# Fitting a minibinder to a plant bHLH protein

The target is a basic helix-loop-helix (bHLH) domain-containing protein from Pentapetalae, a group of flowering plants. The site runs along its helices and is largely nonpolar, with charged and polar side chains interspersed.

Target sequence: MSSRRSRSRQSGASAEITDAQITDLVSKLQQLIPELRARRSDKVSSAKVLQETCNYIKNLHREVDDLSDRLSELLANTDSNSAQAAIIRSLLM

Starting binder, 71 residues: SNIEERLLEIMKVLLQFAKLVPDDEELSKKVREAKEVFGPLIEELENNPDADPEIIREYKKYFKEFEKIYQ

Every structure and every shift in binding described here is computed, with no confirmation by measurement. Each trial modifies the working design, meaning the best so far, and is compared with it. Substitutions are always in the binder.

## The binder's two helices

Trial 1 changes leucine 7 to isoleucine in the first helix. The starting binder has no reliable placement on the target, so its contacts are unknown. Think of this substitution as neutral for predicted binding. The placement stays uncertain, and Leu7 remains.

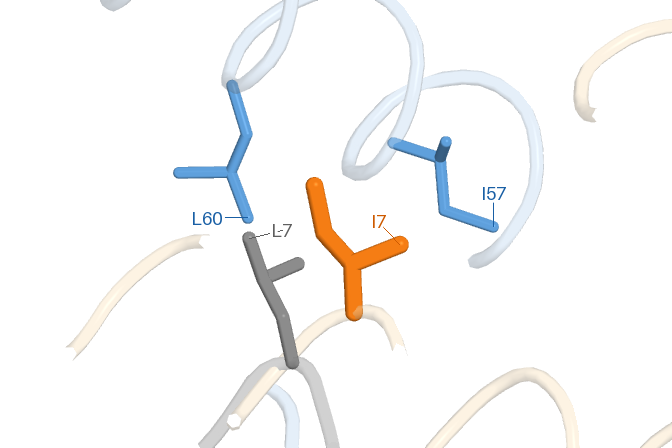
Leucine 7 to isoleucine near target Ile57 and Leu60, with the old side chain gray, the new one orange and target residues blue. Throughout, dashed lines are the polar contacts of just the one model drawn; the discussion ignores those that don't recur across predictions.

Trial 2 changes phenylalanine 38 to leucine in the second helix, again with no known contacts. With this substitution, the binder is predicted to bind more strongly, and it becomes the working design. The complex now has a credible arrangement, with Leu38 against target Ile57. A smaller, flexible side chain may fit there better than a ring.

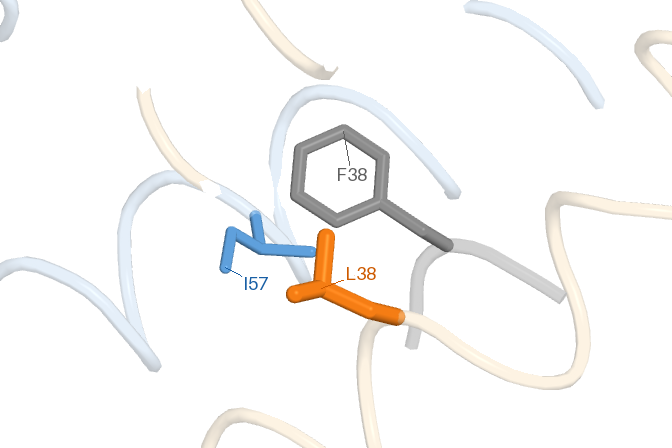
Phenylalanine 38 to leucine, with target Ile57.

Trial 3 changes glutamate 26 to leucine, where the second helix touches target Ala47. Predicted association is disfavored relative to the working design. Leucine keeps that contact, but binder Phe17 loses target Ser46. Extra nonpolar surface apparently earns nothing here.

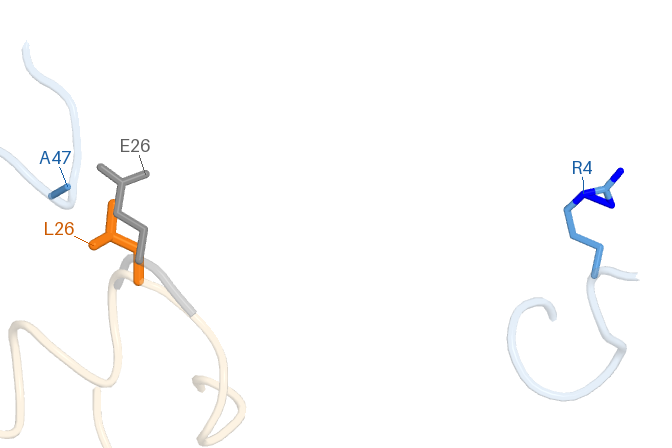
Glutamate 26 to leucine, with target Arg4 and Ala47.

Trial 4 changes alanine 34 to leucine. This second-helix alanine only grazes target Cys54 and Ile57. The variant is expected to stick less well than the working design. Leucine meets target Leu50, Thr53 and Cys54, and contacts appear elsewhere, yet binder Phe17 again loses Ser46. The added bulk may shift how the helices sit.

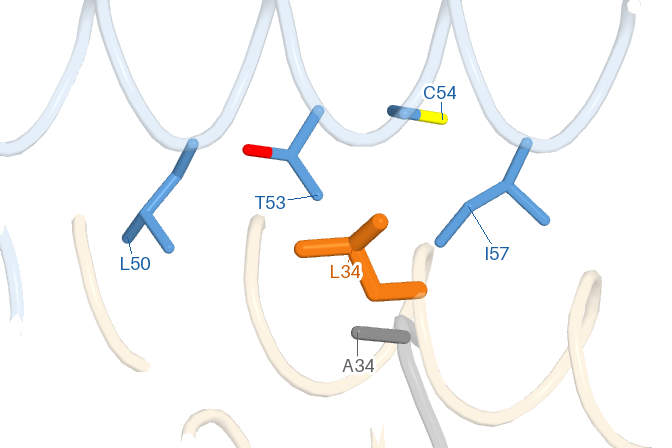
Alanine 34 to leucine, with target Leu50, Thr53, Cys54 and Ile57.

## Around the target's Ile22 and Leu50

Trial 5 changes phenylalanine 17 to tryptophan and glutamate 26 to threonine. Phe17, in the first helix, nestles among target Ile22, Leu25, Val26, Leu29, Ser46 and Leu50, while Glu26 touches Ala47. Think of the pair as a predicted downgrade. The binder's placement becomes uncertain. Tryptophan may be too large, but neither substitution can be blamed separately.

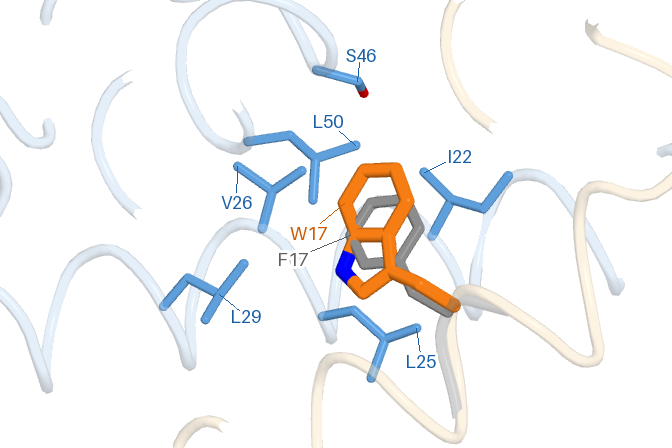
Phenylalanine 17 to tryptophan, with target Ile22, Leu25, Val26, Leu29, Ser46 and Leu50.

Trial 6 changes valine 31 to leucine, where the second helix rests on target Leu50. So modified, the binder is predicted to bind more strongly, and Leu31 is carried forward. It keeps the same partner, while binder Leu14 gains target Leu29. Leucine's longer reach and greater helix preference may improve the fit.

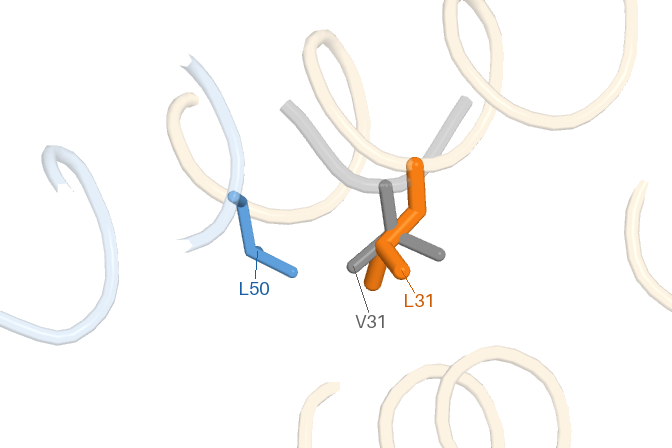
Valine 31 to leucine, with target Leu50.

Trial 7 changes phenylalanine 17 to leucine, in the pocket between target Ile22 and Leu50. Modelled association is less favorable than for the working design. Leucine reaches only target Ile22 and Leu25, and binder Glu33 loses both its contact with target Cys54 and its salt bridge to Lys58. Leucine probably underfills the pocket.

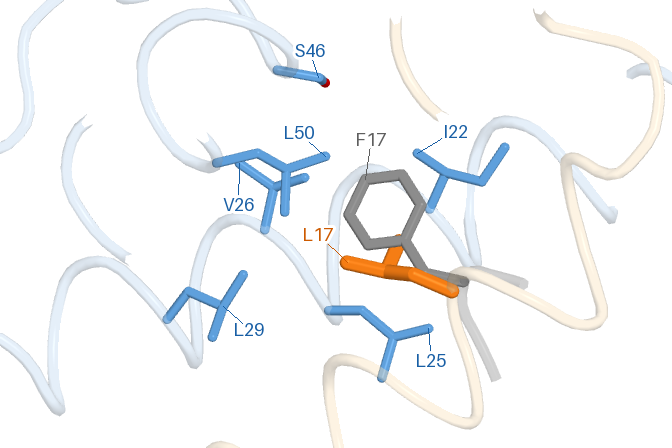
Phenylalanine 17 to leucine, with target Ile22, Leu25, Val26, Leu29, Ser46 and Leu50.

Trial 8 changes valine 21 to methionine, at a loop position touching target Ile22. This binder is predicted to stick less well. Methionine finds no lasting partner, and binder Phe17 loses target Ser46. Compact valine seems better suited to this edge than a long, flexible chain.

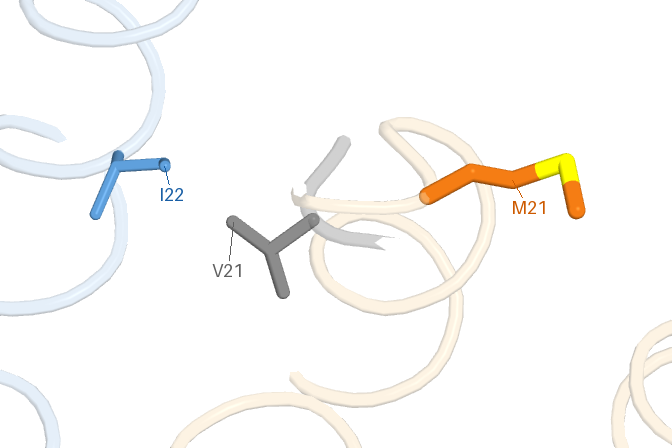
Valine 21 to methionine, with target Ile22.

Trial 9 changes leucine 27 to serine. From the second helix, the leucine covers target Ser46, Ala47 and Leu50. Think of this as a downgrade to computed binding. Serine only brushes Leu50, and is probably too short and polar to cover the patch.

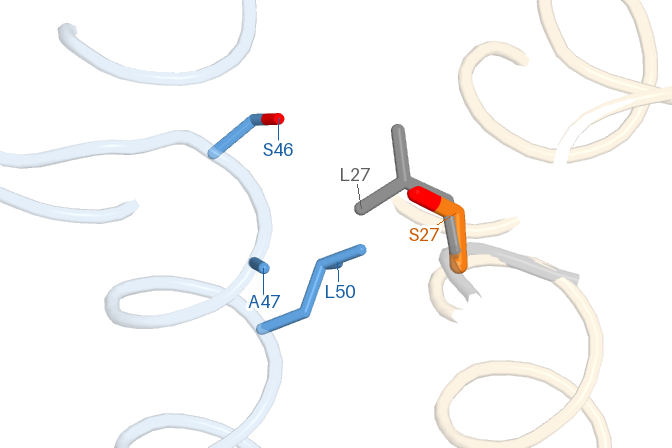
Leucine 27 to serine, with target Ser46, Ala47 and Leu50.

Trial 10 changes phenylalanine 17 to glutamate, replacing the ring beside target Leu25 and Leu29. With this substitution, the binder is predicted to bind far less strongly. No dependable arrangement remains, plausibly because burying a charge among nonpolar side chains is costly.

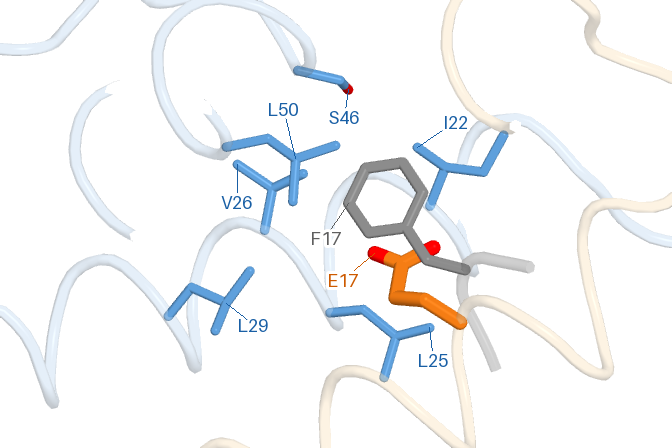
Phenylalanine 17 to glutamate, with target Ile22, Leu25, Val26, Leu29, Ser46 and Leu50.

## Along the target's Leu29 and Ile57

Trial 11 changes valine 13 to methionine and leucine 38 to tyrosine. Val13, in the first helix, touches target Leu25, Lys28 and Leu29, and Leu38 touches Ile57. Predicted association is disfavored relative to the working design. Met13 trades Leu25 for Leu32, while Tyr38 keeps Ile57. Despite gains elsewhere, binder Ile10, Leu14 and Phe17 lose target Leu32, Leu29 and Ser46, respectively. Either larger side chain could be displacing the first helix.

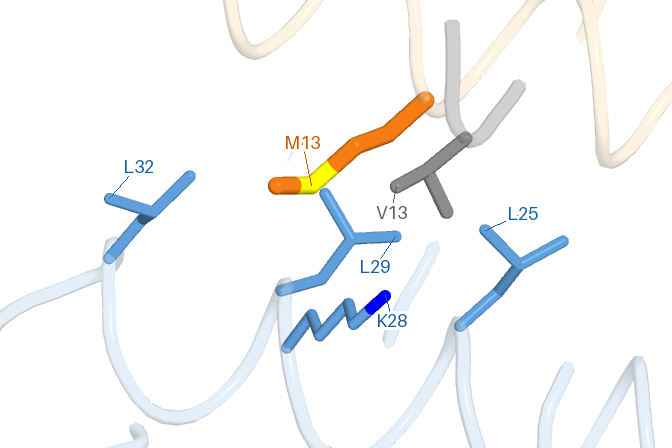
Valine 13 to methionine, with target Leu25, Lys28, Leu29 and Leu32.

Trial 12 changes valine 37 to alanine, where the second helix meets target Ile57 and Lys58. The variant is expected to stick better and becomes the working design. Alanine keeps Ile57 and adds no partner, so contacts do not explain the gain. Its strong helix preference may help.

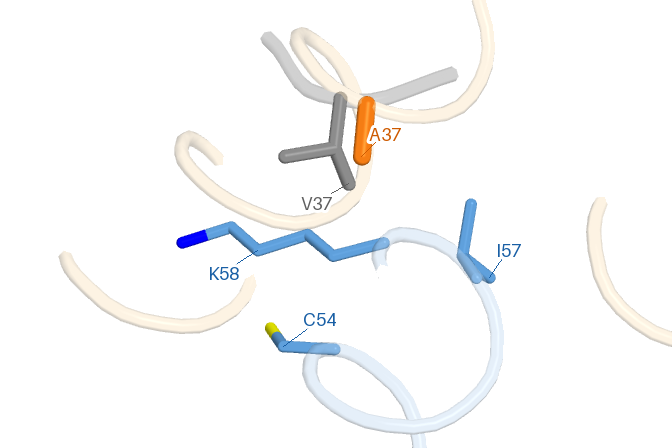
Valine 37 to alanine, with target Cys54, Ile57 and Lys58.

Trial 13 changes isoleucine 3 to leucine, where the start of the first helix touches target Leu60. Think of this as neutral for predicted binding. Leucine makes the same contact, suggesting that branching matters little here. Ile3 stays.

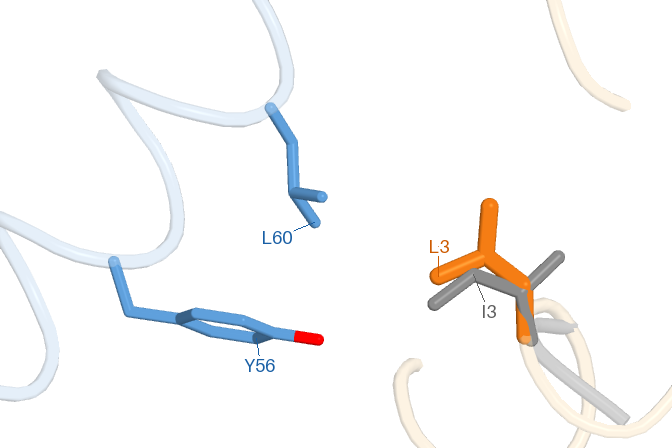
Isoleucine 3 to leucine, with target Tyr56 and Leu60.

Trial 14 changes phenylalanine 17 to serine, in the pocket lined by target Val26 and Leu50. So modified, the binder is predicted to bind much more weakly. Its position becomes uncertain. Serine is uncharged, so losing the nonpolar bulk seems damaging enough by itself.

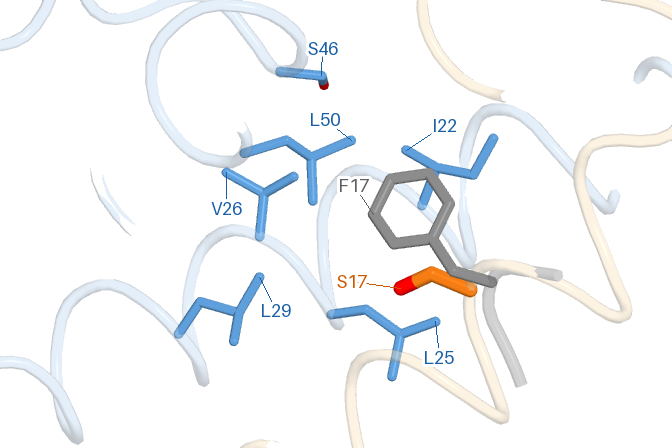
Phenylalanine 17 to serine, with target Ile22, Leu25, Val26, Leu29, Ser46 and Leu50.

Trial 15 changes isoleucine 10 to tyrosine. This first-helix residue lies against target Leu32 and Tyr56. Modelled association is strongly disfavored relative to the working design. The binder no longer settles reliably, perhaps because the space cannot hold a rigid ring and its hydroxyl.

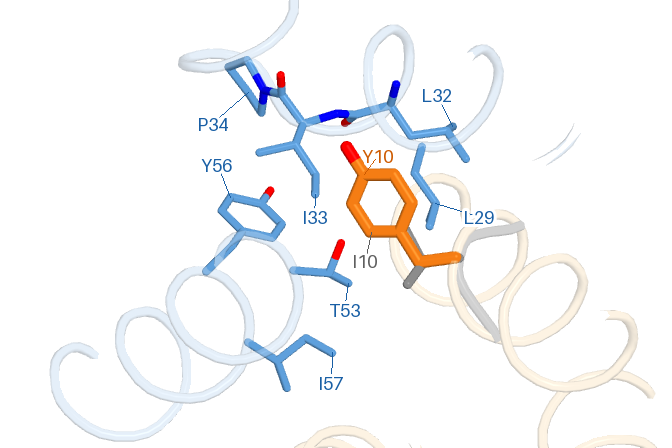
Isoleucine 10 to tyrosine, overlaid on the earlier complex, with target Leu29, Leu32, Ile33, Pro34, Thr53, Tyr56 and Ile57.

## Around the target's Val64 and Arg89

Trial 16 changes glutamine 16 to glutamate and asparagine 48 to methionine. Gln16, in the first helix, touches target Leu25, while Asn48, in the loop after the second helix, has no stable partner. This binder is predicted to stick better, and both substitutions are kept. Glu16 retains Leu25, Met48 lightly touches target Val64, Leu67 and Leu92, and binder Pro49 gains Leu92. New nonpolar contact may help, but neither substitution is tested alone.

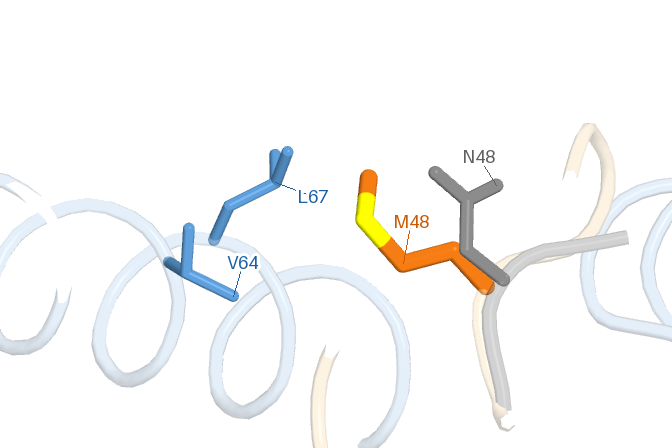
Asparagine 48 to methionine, with the old binder overlaid on the new complex, near target Val64 and Leu67.

Trial 17 changes arginine 6 to histidine and methionine 48 to phenylalanine. Arg6, in the first helix, touches target Leu32 and hydrogen-bonds to Tyr56, while Met48 skims Val64, Leu67 and Leu92. Think of the pair as neutral for predicted binding. His6 keeps arginine's contacts and adds a hydrogen bond to the Leu32 backbone. Phe48 rests on target Val64, Leu67 and Ser68, and binder Leu41 gains Val64, but Pro49 loses Leu92. Gains and losses may cancel, and neither substitution is kept.

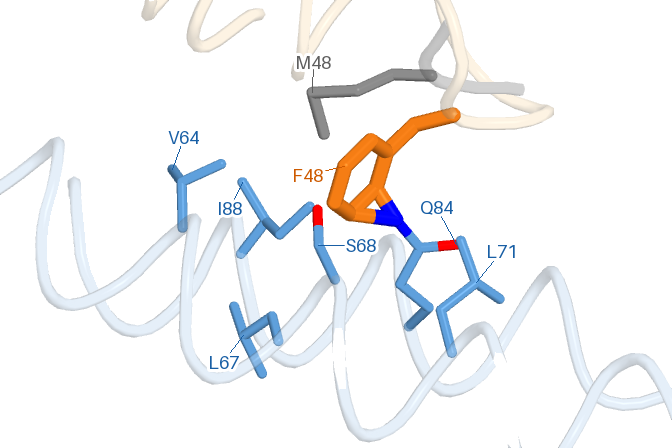
Methionine 48 to phenylalanine, with target Val64, Leu67, Ser68, Leu71, Gln84 and Ile88.

Trial 18 changes aspartate 50 to glycine, at a loop position with no persistent target contact. With this substitution, the binder is predicted to bind more strongly, and it becomes the working design. Gly50 grazes target Ala85, Ala86 and Arg89. Binder Ser1 and Glu4 gain target Met93, and Glu4 forms a salt bridge with Arg89, although Pro49 loses Leu92. Removing the side chain may let the target's tail approach.

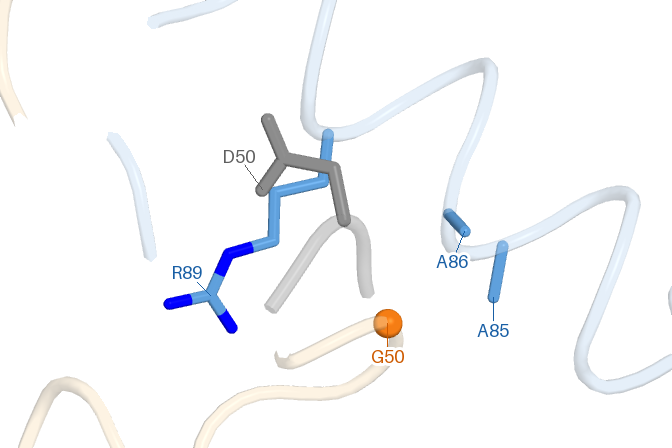
Aspartate 50 to glycine, with the old binder overlaid on the new complex, near target Ala85, Ala86 and Arg89.

Trial 19 changes leucine 45 to aspartate. This second-helix leucine touches target Val64 and Met93 and makes a backbone hydrogen bond with Arg89. Predicted association is far less favorable than for the working design. Aspartate holds no partner. Despite gains elsewhere, binder Ser1 and Ile3 lose target Met93, and the Glu4 salt bridge disappears. A charge here probably disrupts the nonpolar cluster holding the target's tail.

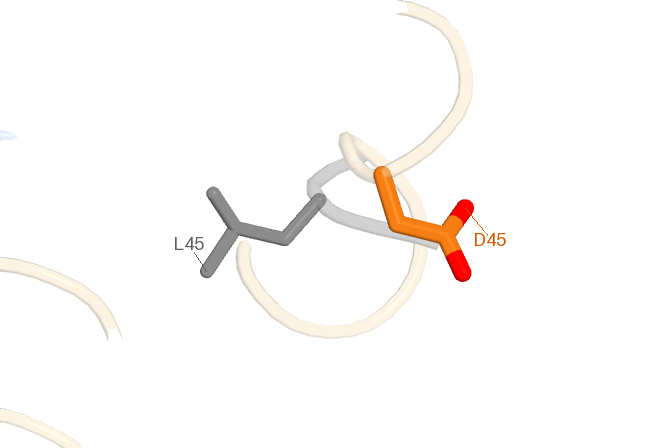
Leucine 45 to aspartate, with the old binder overlaid on the new complex and no target residue near enough to show.

## What the target wants

The best design comes from trial 18 and carries Glu16, Leu31, Ala37, Leu38, Met48 and Gly50. It is predicted to bind far better than the start, with a confidently modelled interface.

Final sequence: SNIEERLLEIMKVLLEFAKLVPDDEELSKKLREAKEALGPLIEELENMPGADPEIIREYKKYFKEFEKIYQ

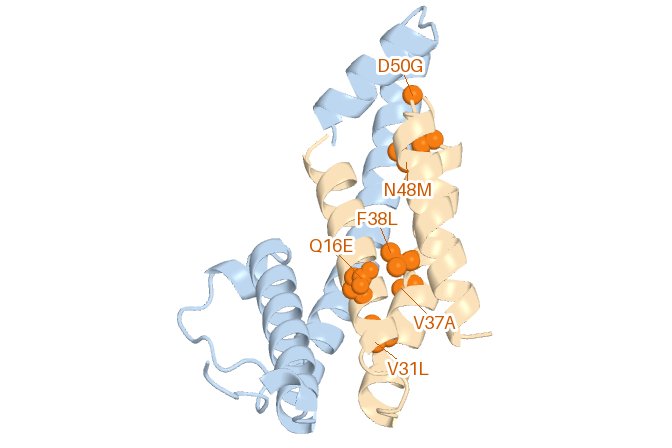
The final complex, with the target pale blue, the binder pale orange and substituted side chains as orange spheres.

The predictions favor closely fitted nonpolar side chains on both binder helices. Phe17 fills the pocket around target Leu25 and Leu50 better than any replacement tried. Binder Ile10 suits target Leu32 and Tyr56, Val21 suits Ile22, Leu27 and Leu31 cover Leu50, Leu38 meets Ile57, and Leu45 joins Val64 and Met93. Small residues are favored at binder positions 34, 37 and 50, while position 3 accepts isoleucine or leucine. In the model, salt bridges from binder Glu4 and Glu33 to target Arg89 and Lys58 supplement this packing.

The predictions argue against charge at binder positions 17 and 45, serine at 17 and 27, and added bulk at 10, 21 and 34, even when that bulk reaches more of the target.